Mutating a minibinder against a Sphingomonas PilZ domain-containing protein

Target, a PilZ domain-containing protein from Sphingomonas, possibly one domain of it: MDGFSGDAKGAPNSSPSDQRAHERNPALLMAMLQLEDDDEGPQQVRIRNLSERGLMAEPGYPVSVGTVAVLDLPGVGAVQGKVAWSAEGRIGIALDDSIDPAAVQAAGDS

Starting binder, 77 residues: PSIKEVIKELKKLKKRLEKVEQKDFDPYKVIEILERLLKEVGMAQQLEWFKKNPESVPKDVYVFFIQSMIQILEEKQ

Co-folded model of the target and the binder:
């Protein structure tokens, strides 16, 4: 429900219009993603959700379930997992090892 | 059943699962409930990876999956 901002179509620049909402939605978190079966090199993606054993990234296109993914997360560095689901331009990655989401969040806020 | 009702049931499941001890964790039961709920919103296909080897997936990954589905569904309202 929150985060529907359909007003800014076609203007992806830094937009100050939602600075107040940004603090209510605290992190714009970006990470480098590499998908092992993909000929594309590393790509920067938005991280939409994060926990100790999983993350939701938004590459903007479907990714095959089971694909091995490596991410370079701020604050914790390289992590690996597998794509567990893919829906609406987002993928869920089940991480091989636990991470500290607070460390990632703190580094991403800078 | 509306998206709101599915979200409500997913939140209940997530809360219950967070409290379950490993010895009582039943991934097959969790998948059964999730399949029923996600079918109502056209997202049951998102369980395919979990269904391939349910016992290999840690409980915390199921919890994260549920939270992710809630977030996606909340954005559709």
């Amino acid at each position: 429900m929150d985060g529907f901002s359909g007003d800014a179509k076609g203007a992806p620049n830094s937009s100050p219009s939602d600075q107040r909402a940004h603090e209510r939605n605290p992190a714009l978190l970006m990470a480098m993603l590499q998908l092992e079966d993909d000929d594309e090199g590393p790509q920067q993606v938005r991280i939409r959700n994060l926990s100790e054993r999983g993350l939701m990234a938004e590459p903007g296109y479907p990714v095959s379930v089971g694909t091995v993914a490596v991410l370079d997360l701020p604050g914790v560095g390289a992590v690996q997992g597998k794509v567990a689901w893919s829906a609406e331009g987002r993928i869920g990655i089940a991480l091989d090892d636990s991470i500290d989401p607070a460390a990632v969040q703190a580094a991403g806020d800078s | 059943p509306s998206i709101k009702e599915v979200i409500k049931e997913l939140k209940k499941l997530k809360k219950r699962l967070e409290k379950v001890e490993q010895k009582d964790f039943d991934p097959y039961k969790v998948i059964e409930i999730l399949e029923r709920l996600l079918k109502e919103v056209g997202m049951a296909q998102q369980l395919e990876w979990f269904k391939k080897n349910p016992e290999s997936v840690p409980k915390d990954v199921y919890v994260f999956f549920i939270q992710s589905m809630i977030q996606i569904l909340e954005e559709k309202q």

The site lies mostly on the target's strands and loops. Exposed Val65, Met56, Ala84, Trp85 and Ala94 offer nonpolar surface, bordered by polar Asn49 and Ser51 and charged Arg48, Glu52, Arg53, Glu88 and Arg90. The binder meets it with helices 3 and 4. All structures and binding outcomes here are computed, and none comes from an assay.

Each step mutates the incumbent, the best design so far, and is compared with it. Residues belong to the binder unless identified as the target's.

1. Which direction does binding move with P58Q? Prediction: nowhere; it stays about flat. Pro58, in a loop, only grazes target Arg53. Gln58 lies against that arginine and hydrogen-bonds to it, while Val61 loses target Ala94. The gain may offset the loss, and the starting design remains the incumbent.

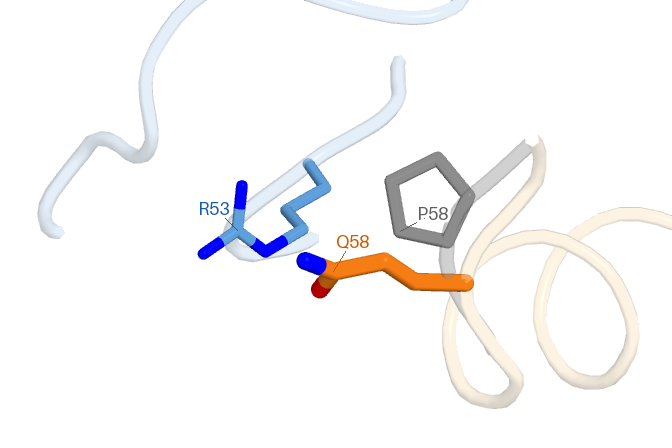
P58Q beside target Arg53, with the old side chain gray, the new one orange and the target's residues blue. Throughout, dashed lines are the polar contacts of just the one model drawn; the text goes by what most predictions agree on, which may be fewer bonds.

2. Characterise the binding outcome of F64S with F65W. Prediction: severely impaired binding. Phe64, on helix 4, covers target Asn49, Leu50, Ser51, Gly54, Leu55 and Met56, whereas Ser64 makes only a hydrogen bond to the Asn49 backbone. Trp65 meets target Trp85 as Phe65 does. Losing the broad ring contact at 64 is the likelier cause, though the mutations are not separated. Both are dropped.

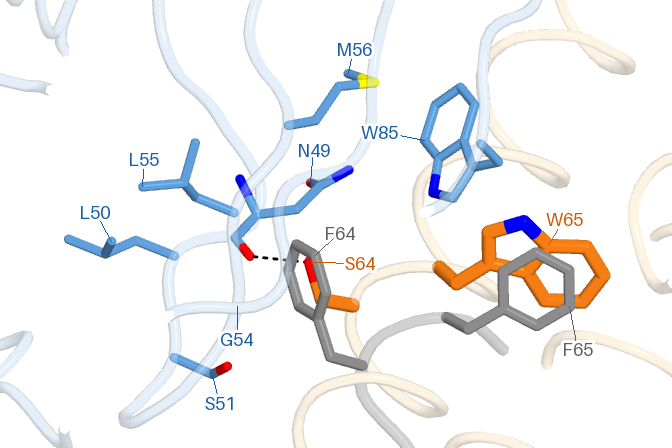
F64S and F65W with target Asn49 to Ser51, Gly54 to Met56 and Trp85.

3. Say what E74R does to the interaction with the target. Prediction: nothing notable; the interaction holds. Neither side chain at this helix 4 position has a lasting target contact, which probably explains why reversing the charge matters so little. Glu74 stays.

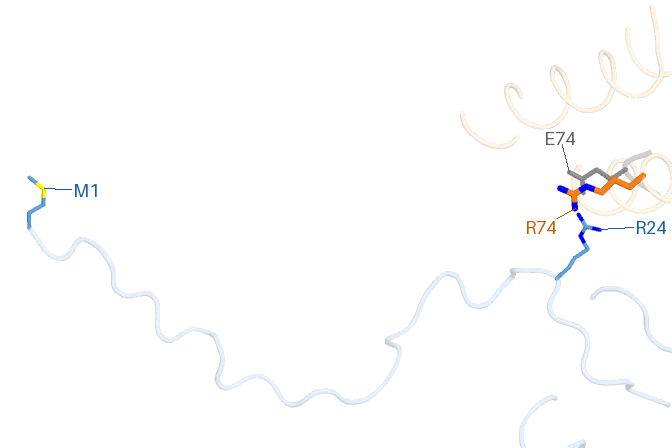
E74R with target Met1 and Arg24.

4. Q46E: keep or toss, binding-wise? Prediction: either, as binding is essentially unaffected. Gln46, on helix 3, touches target Trp85 and Ala87 and hydrogen-bonds to the target's Ser86 backbone. Glu46 gives up Trp85 but retains the other two, suggesting that a polar side chain of the same length can serve. The incumbent stands.

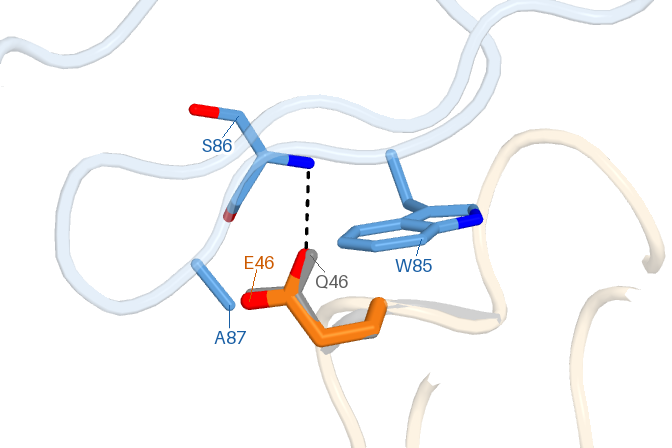
Q46E with target Trp85, Ser86 and Ala87.

5. Which direction does binding move with W49F and V57I? Prediction: upward. On helix 3, Phe49 covers the same target residues as Trp49: Val65, Ala84 and Ala94. Loop position 57 has no lasting contact before or after. The smaller ring may suit this nonpolar patch, but the contacts do not explain the gain or assign it to either mutation. The pair enters the incumbent.

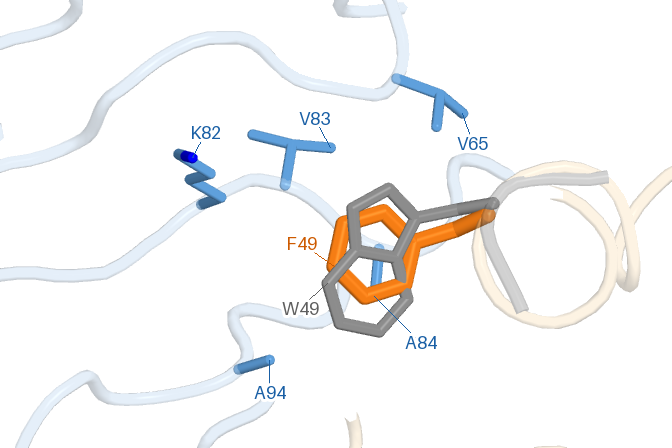
W49F with target Val65, Lys82, Val83, Ala84 and Ala94.

6. Characterise the binding outcome of M69L. Prediction: impaired binding. Met69 extends from helix 4 to target Trp85, and Leu69 loses that contact. The shorter, branched leucine probably cannot reach the indole ring as flexible methionine does. Small gains elsewhere do not compensate, so Met69 stays.

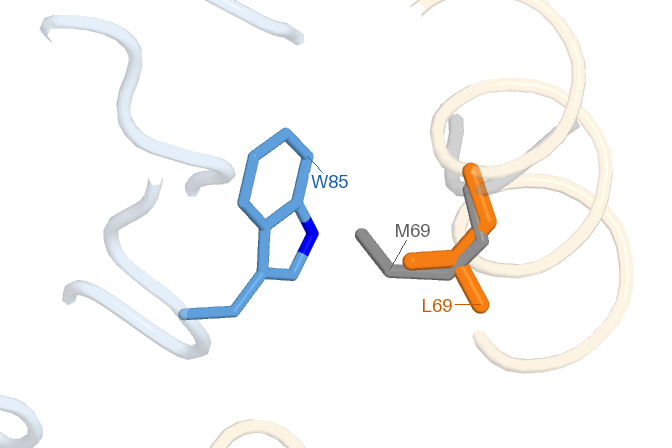
M69L beside target Trp85.

7. Say what D60E with E75R does to the interaction. Prediction: it loosens the interaction greatly. Both sit on helix 4. Asp60 rests against target Arg53, near target Glu52, while Glu60 holds no contact. Glu75 forms salt bridges with target Arg48 and Arg90; Arg75 trades them for one with target Glu88 and brings positive charge close to Arg90. Either mutation could be costly, and neither is kept.

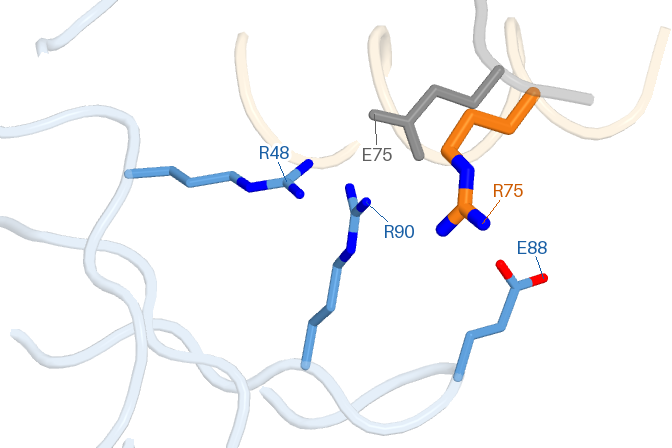
E75R with target Arg48, Glu88 and Arg90.

8. M43G: keep or toss, binding-wise? Prediction: toss; binding worsens sharply. Met43 only brushes target Ala87, and Gly43 touches nothing. Phe64 also loses target Leu50, but these changes seem too small for the result. Glycine favors helices poorly and leaves a gap where a side chain was, so it may unsettle helix 3.

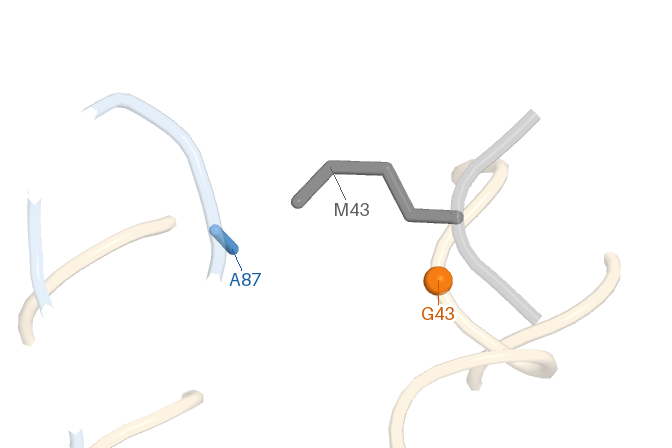
M43G beside target Ala87.

9. Which direction does binding move with P58W and Q67E? Prediction: upward. Trp58 turns proline's glancing touch on target Arg53 into real packing, and an indole is a good partner for arginine's flat, cationic end. On helix 4, Glu67 only skims target Asn49, as Gln67 does. The binder also shifts on the target, so the credit cannot be assigned to tryptophan alone. Both mutations join the incumbent.

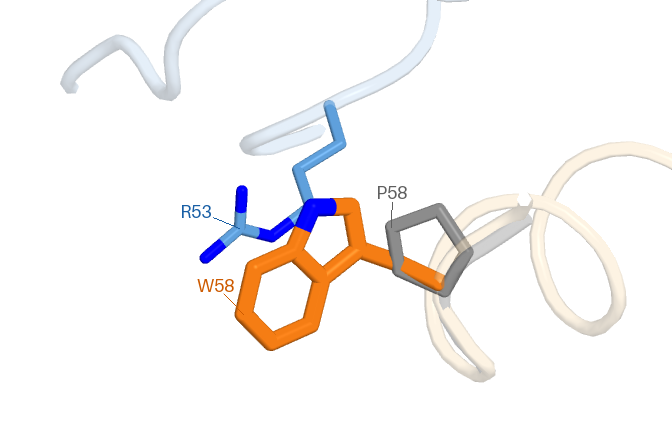
P58W beside target Arg53.

10. Characterise the binding outcome of Q46M with W58R. Prediction: impaired binding. Met46 touches target Trp85 and Ala87 but lacks glutamine's hydrogen bond to the target's Ser86 backbone. Arg58 still lies against target Arg53, now setting like charges together. The binder moves, and either the lost bond or the repulsion could be responsible. Both mutations are discarded.

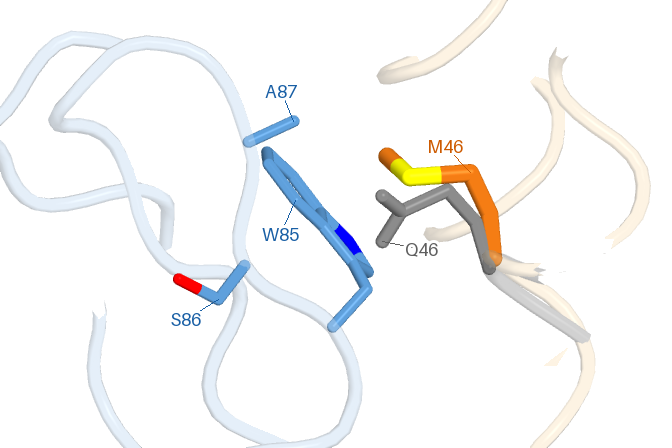
Q46M with target Trp85, Ser86 and Ala87.

11. Say what E48Q does to the interaction. Prediction: nothing notable; the interaction holds. Glu48, on helix 3, leans on target Val65, and Gln48 does the same despite a shift in pose. The contact probably uses the carbon stem they share, with charge mattering little. Glu48 remains.

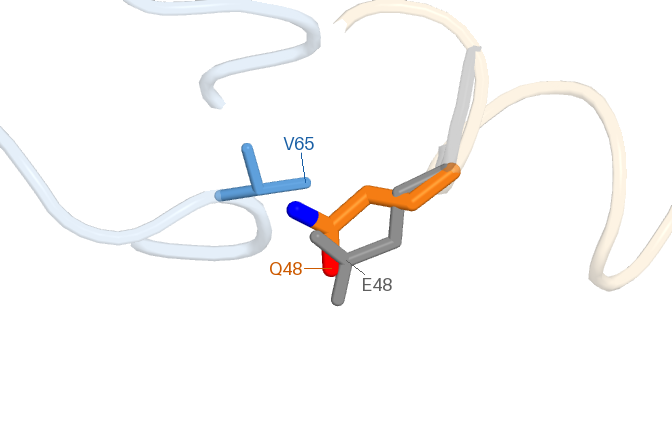
E48Q beside target Val65.

12. F49M with I72S: keep or toss, binding-wise? Prediction: toss; binding worsens drastically. In the incumbent, Phe49 covers target Val65, Lys82, Ala84 and Ala94, and Ile72 on helix 4 meets target Trp85. The variant has no reliable placement, so its contacts cannot be read. Removing a ring and a branched nonpolar group together may weaken two supports at once.

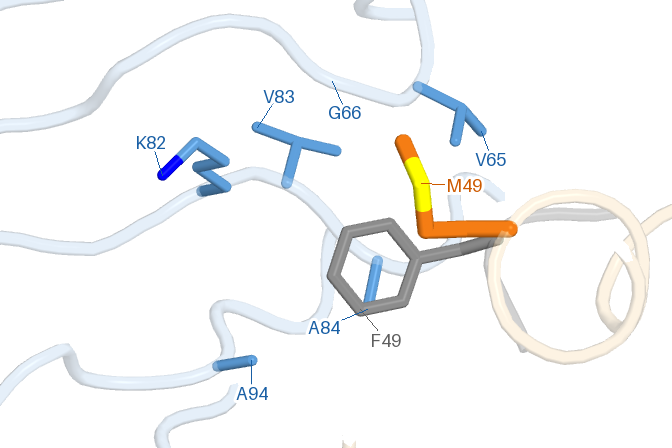
F49M, overlaid on the earlier pose, with target Val65, Gly66, Lys82 to Ala84 and Ala94.

13. Which direction does binding move with Q46N and F64Y? Prediction: steeply downward. Asn46 shortens the side chain that bonds to the target's Ser86 backbone. Tyr64 adds a hydroxyl to the ring lying across the target's Asn49 to Ser51 and Gly54 to Met56. No trustworthy pose emerges, so contacts cannot show which mutation is responsible. The incumbent is unchanged.

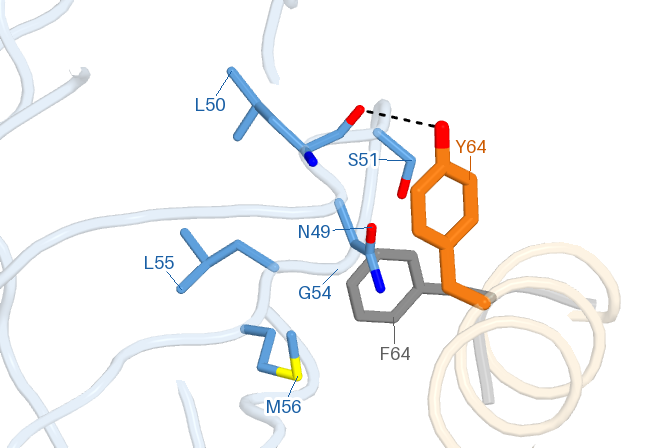
F64Y with target Asn49 to Ser51 and Gly54 to Met56.

14. Characterise the binding outcome of F49L with W58F. Prediction: severely impaired binding. Leu49 retains target Val65 and Ala84 but loses target Lys82 and Ala94. Phe58 still meets target Arg53, with a smaller ring, and the binder repositions. Reduced coverage at either position could explain the decline. Neither mutation is kept.

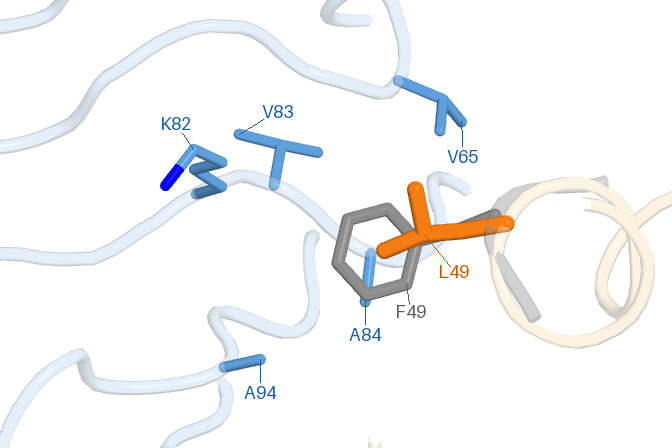
F49L with target Val65, Lys82, Val83, Ala84 and Ala94.

15. Say what F64W with Q71E does to the interaction. Prediction: nothing notable; the interaction holds. In a shifted pose, Trp64 keeps target Gly54 and Leu55 and hydrogen-bonds to the target's Asn49 backbone. It exchanges target Leu50, Ser51 and Met56 for Ala84, Trp85, Gly92 and Ile93. On helix 4, Glu71 turns glutamine's faint contact with target Arg48 into a salt bridge. A larger ring seems tolerable, although one mutation could mask the other's cost. The incumbent stays.

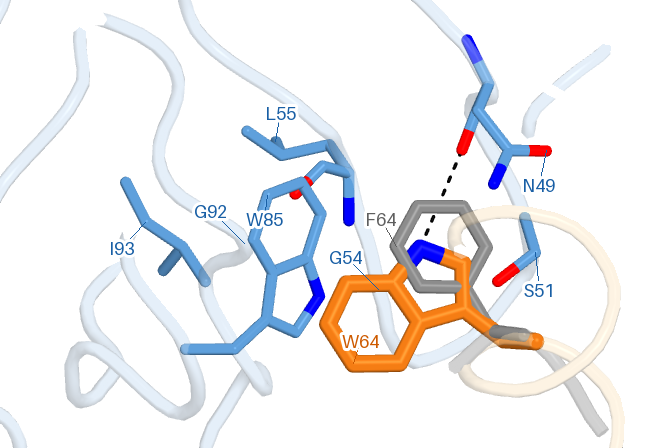
F64W with target Asn49, Ser51, Gly54, Leu55, Trp85, Gly92 and Ile93.

16. Q46N: keep or toss, binding-wise? Prediction: toss; binding worsens sharply. Asn46 keeps both the contact with target Trp85 and the bond to the target's Ser86 backbone, so lost contacts are not the explanation. Being one carbon shorter, it may draw the binder into a poorer position, and the pose does change. This mutation could suffice for the decline in step 13, leaving F64Y unjudged.

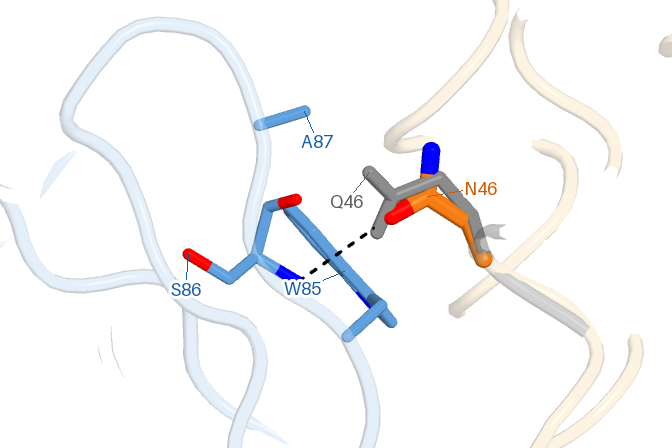
Q46N with target Trp85, Ser86 and Ala87.

17. Which direction does binding move with E48D? Prediction: steeply downward. Asp48 retains the charge but loses target Val65, and the binder shifts. Since glutamine is tolerated here, length appears to count for more than charge. Aspartate's weaker preference for helices may add to the cost. Glu48 is retained.

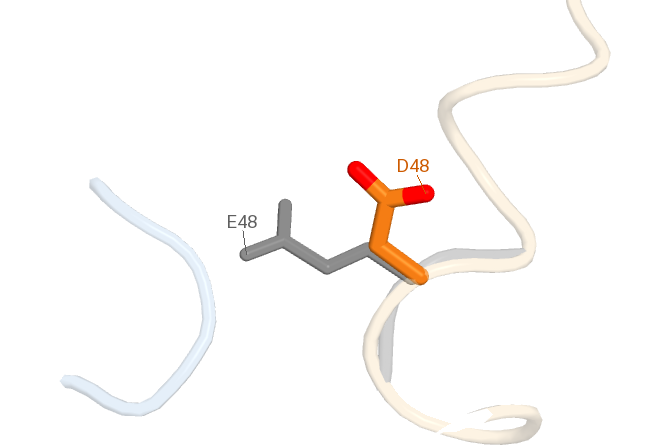
E48D, with no target residue near enough to be drawn.

18. Characterise the binding outcome of S68D. Prediction: improved binding. Ser68, on helix 4, simply touches target Trp85. Asp68 hydrogen-bonds to Trp85, forms a salt bridge with target Arg90, and packs against both and against target Met56. A carboxylate plausibly suits this spot because an indole NH and a positive charge lie side by side. As the binder resettles, Phe50 gains target Trp85 and Ile57 takes over target Ala94 from Phe49. S68D enters the incumbent.

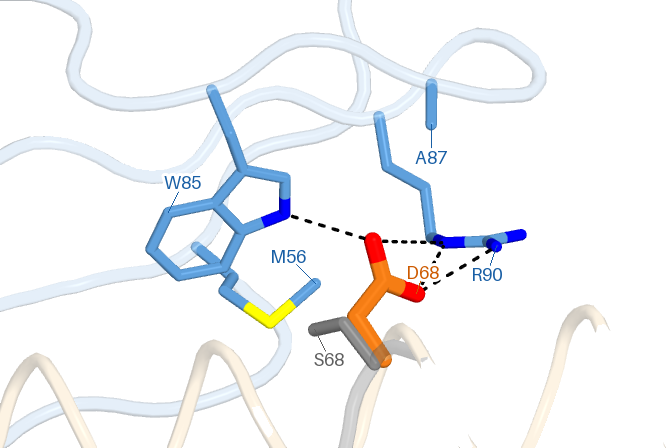
S68D with target Met56, Trp85, Ala87 and Arg90.

19. Say what D60R with E67M does to the interaction. Prediction: it loosens the interaction greatly. Asp60 now hydrogen-bonds to target Ser51 and the backbone of target Glu52 and Arg53, while Glu67 bonds to target Asn49. Arginine cannot accept those bonds and brings positive charge toward Arg53, and methionine is a poor hydrogen-bond partner. The variant has no dependable pose, so these remain unseparated, possible causes. Both mutations are dropped.

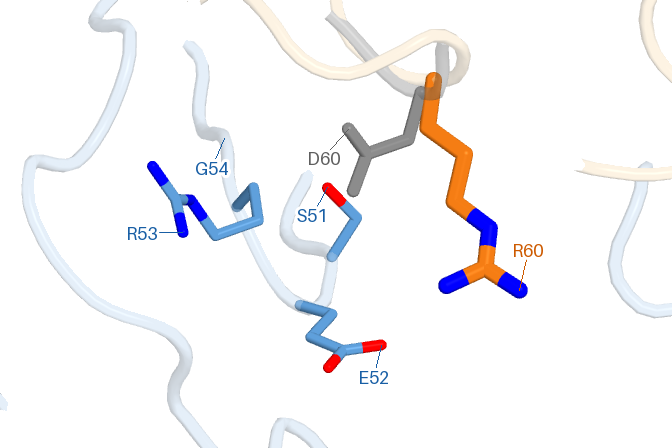
D60R, overlaid on the earlier pose, with target Ser51, Glu52, Arg53 and Gly54.

The best design overall comes from step 18 and carries W49F, V57I, P58W, Q67E and S68D. It is predicted to bind far better than the starting design, with a confidently modelled interface.

Final binder: PSIKEVIKELKKLKKRLEKVEQKDFDPYKVIEILERLLKEVGMAQQLEFFKKNPESIWKDVYVFFIEDMIQILEEKQ

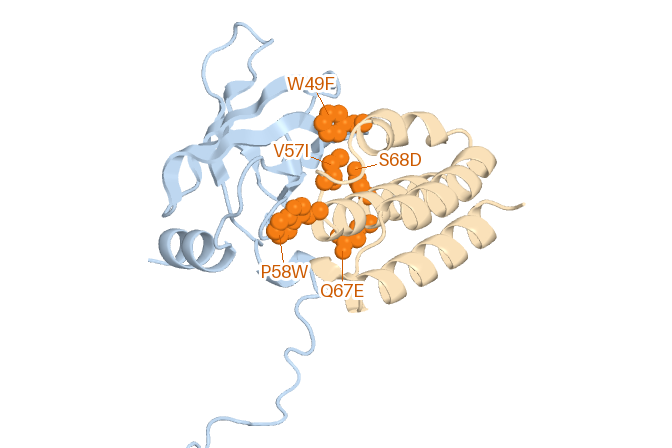
The final complex, with the target pale blue, the binder pale orange and side chains that differ from the start shown as orange spheres.

The predictions favor a nonpolar centre with large rings. Phe64 spreads over the target's Asn49 to Ser51 and Gly54 to Met56, while Phe49 covers target Val65 and Ala84. Phe50 and Phe65 meet target Trp85, Ile57 and Val61 meet target Ala94, and Trp58 lies against target Arg53. Methionine is preferred to leucine at 69. Support for the rings at 49, 58 and 64 comes from paired mutations, so their individual contributions are uncertain.

Among polar contacts, the clearest predicted gain is Asp68, facing target Trp85 and Arg90. Asp60 and Glu67 supply hydrogen-bond acceptors for the target's stretch from Asn49 to Arg53. Positions 46 and 48 favor the length of glutamine or glutamate, with charge mattering little. Glu75 is less settled, since in the final pose it has lost its salt bridges and sits near the like-charged target Glu88.

The predictions argue against shortening 46 or 48 and against glycine at 43. With less certainty, because these mutations come in pairs, they also disfavor non-aromatic residues at 49, serine at 64 or 72, and arginine at 58, 60 or 75, close to the target's own arginines.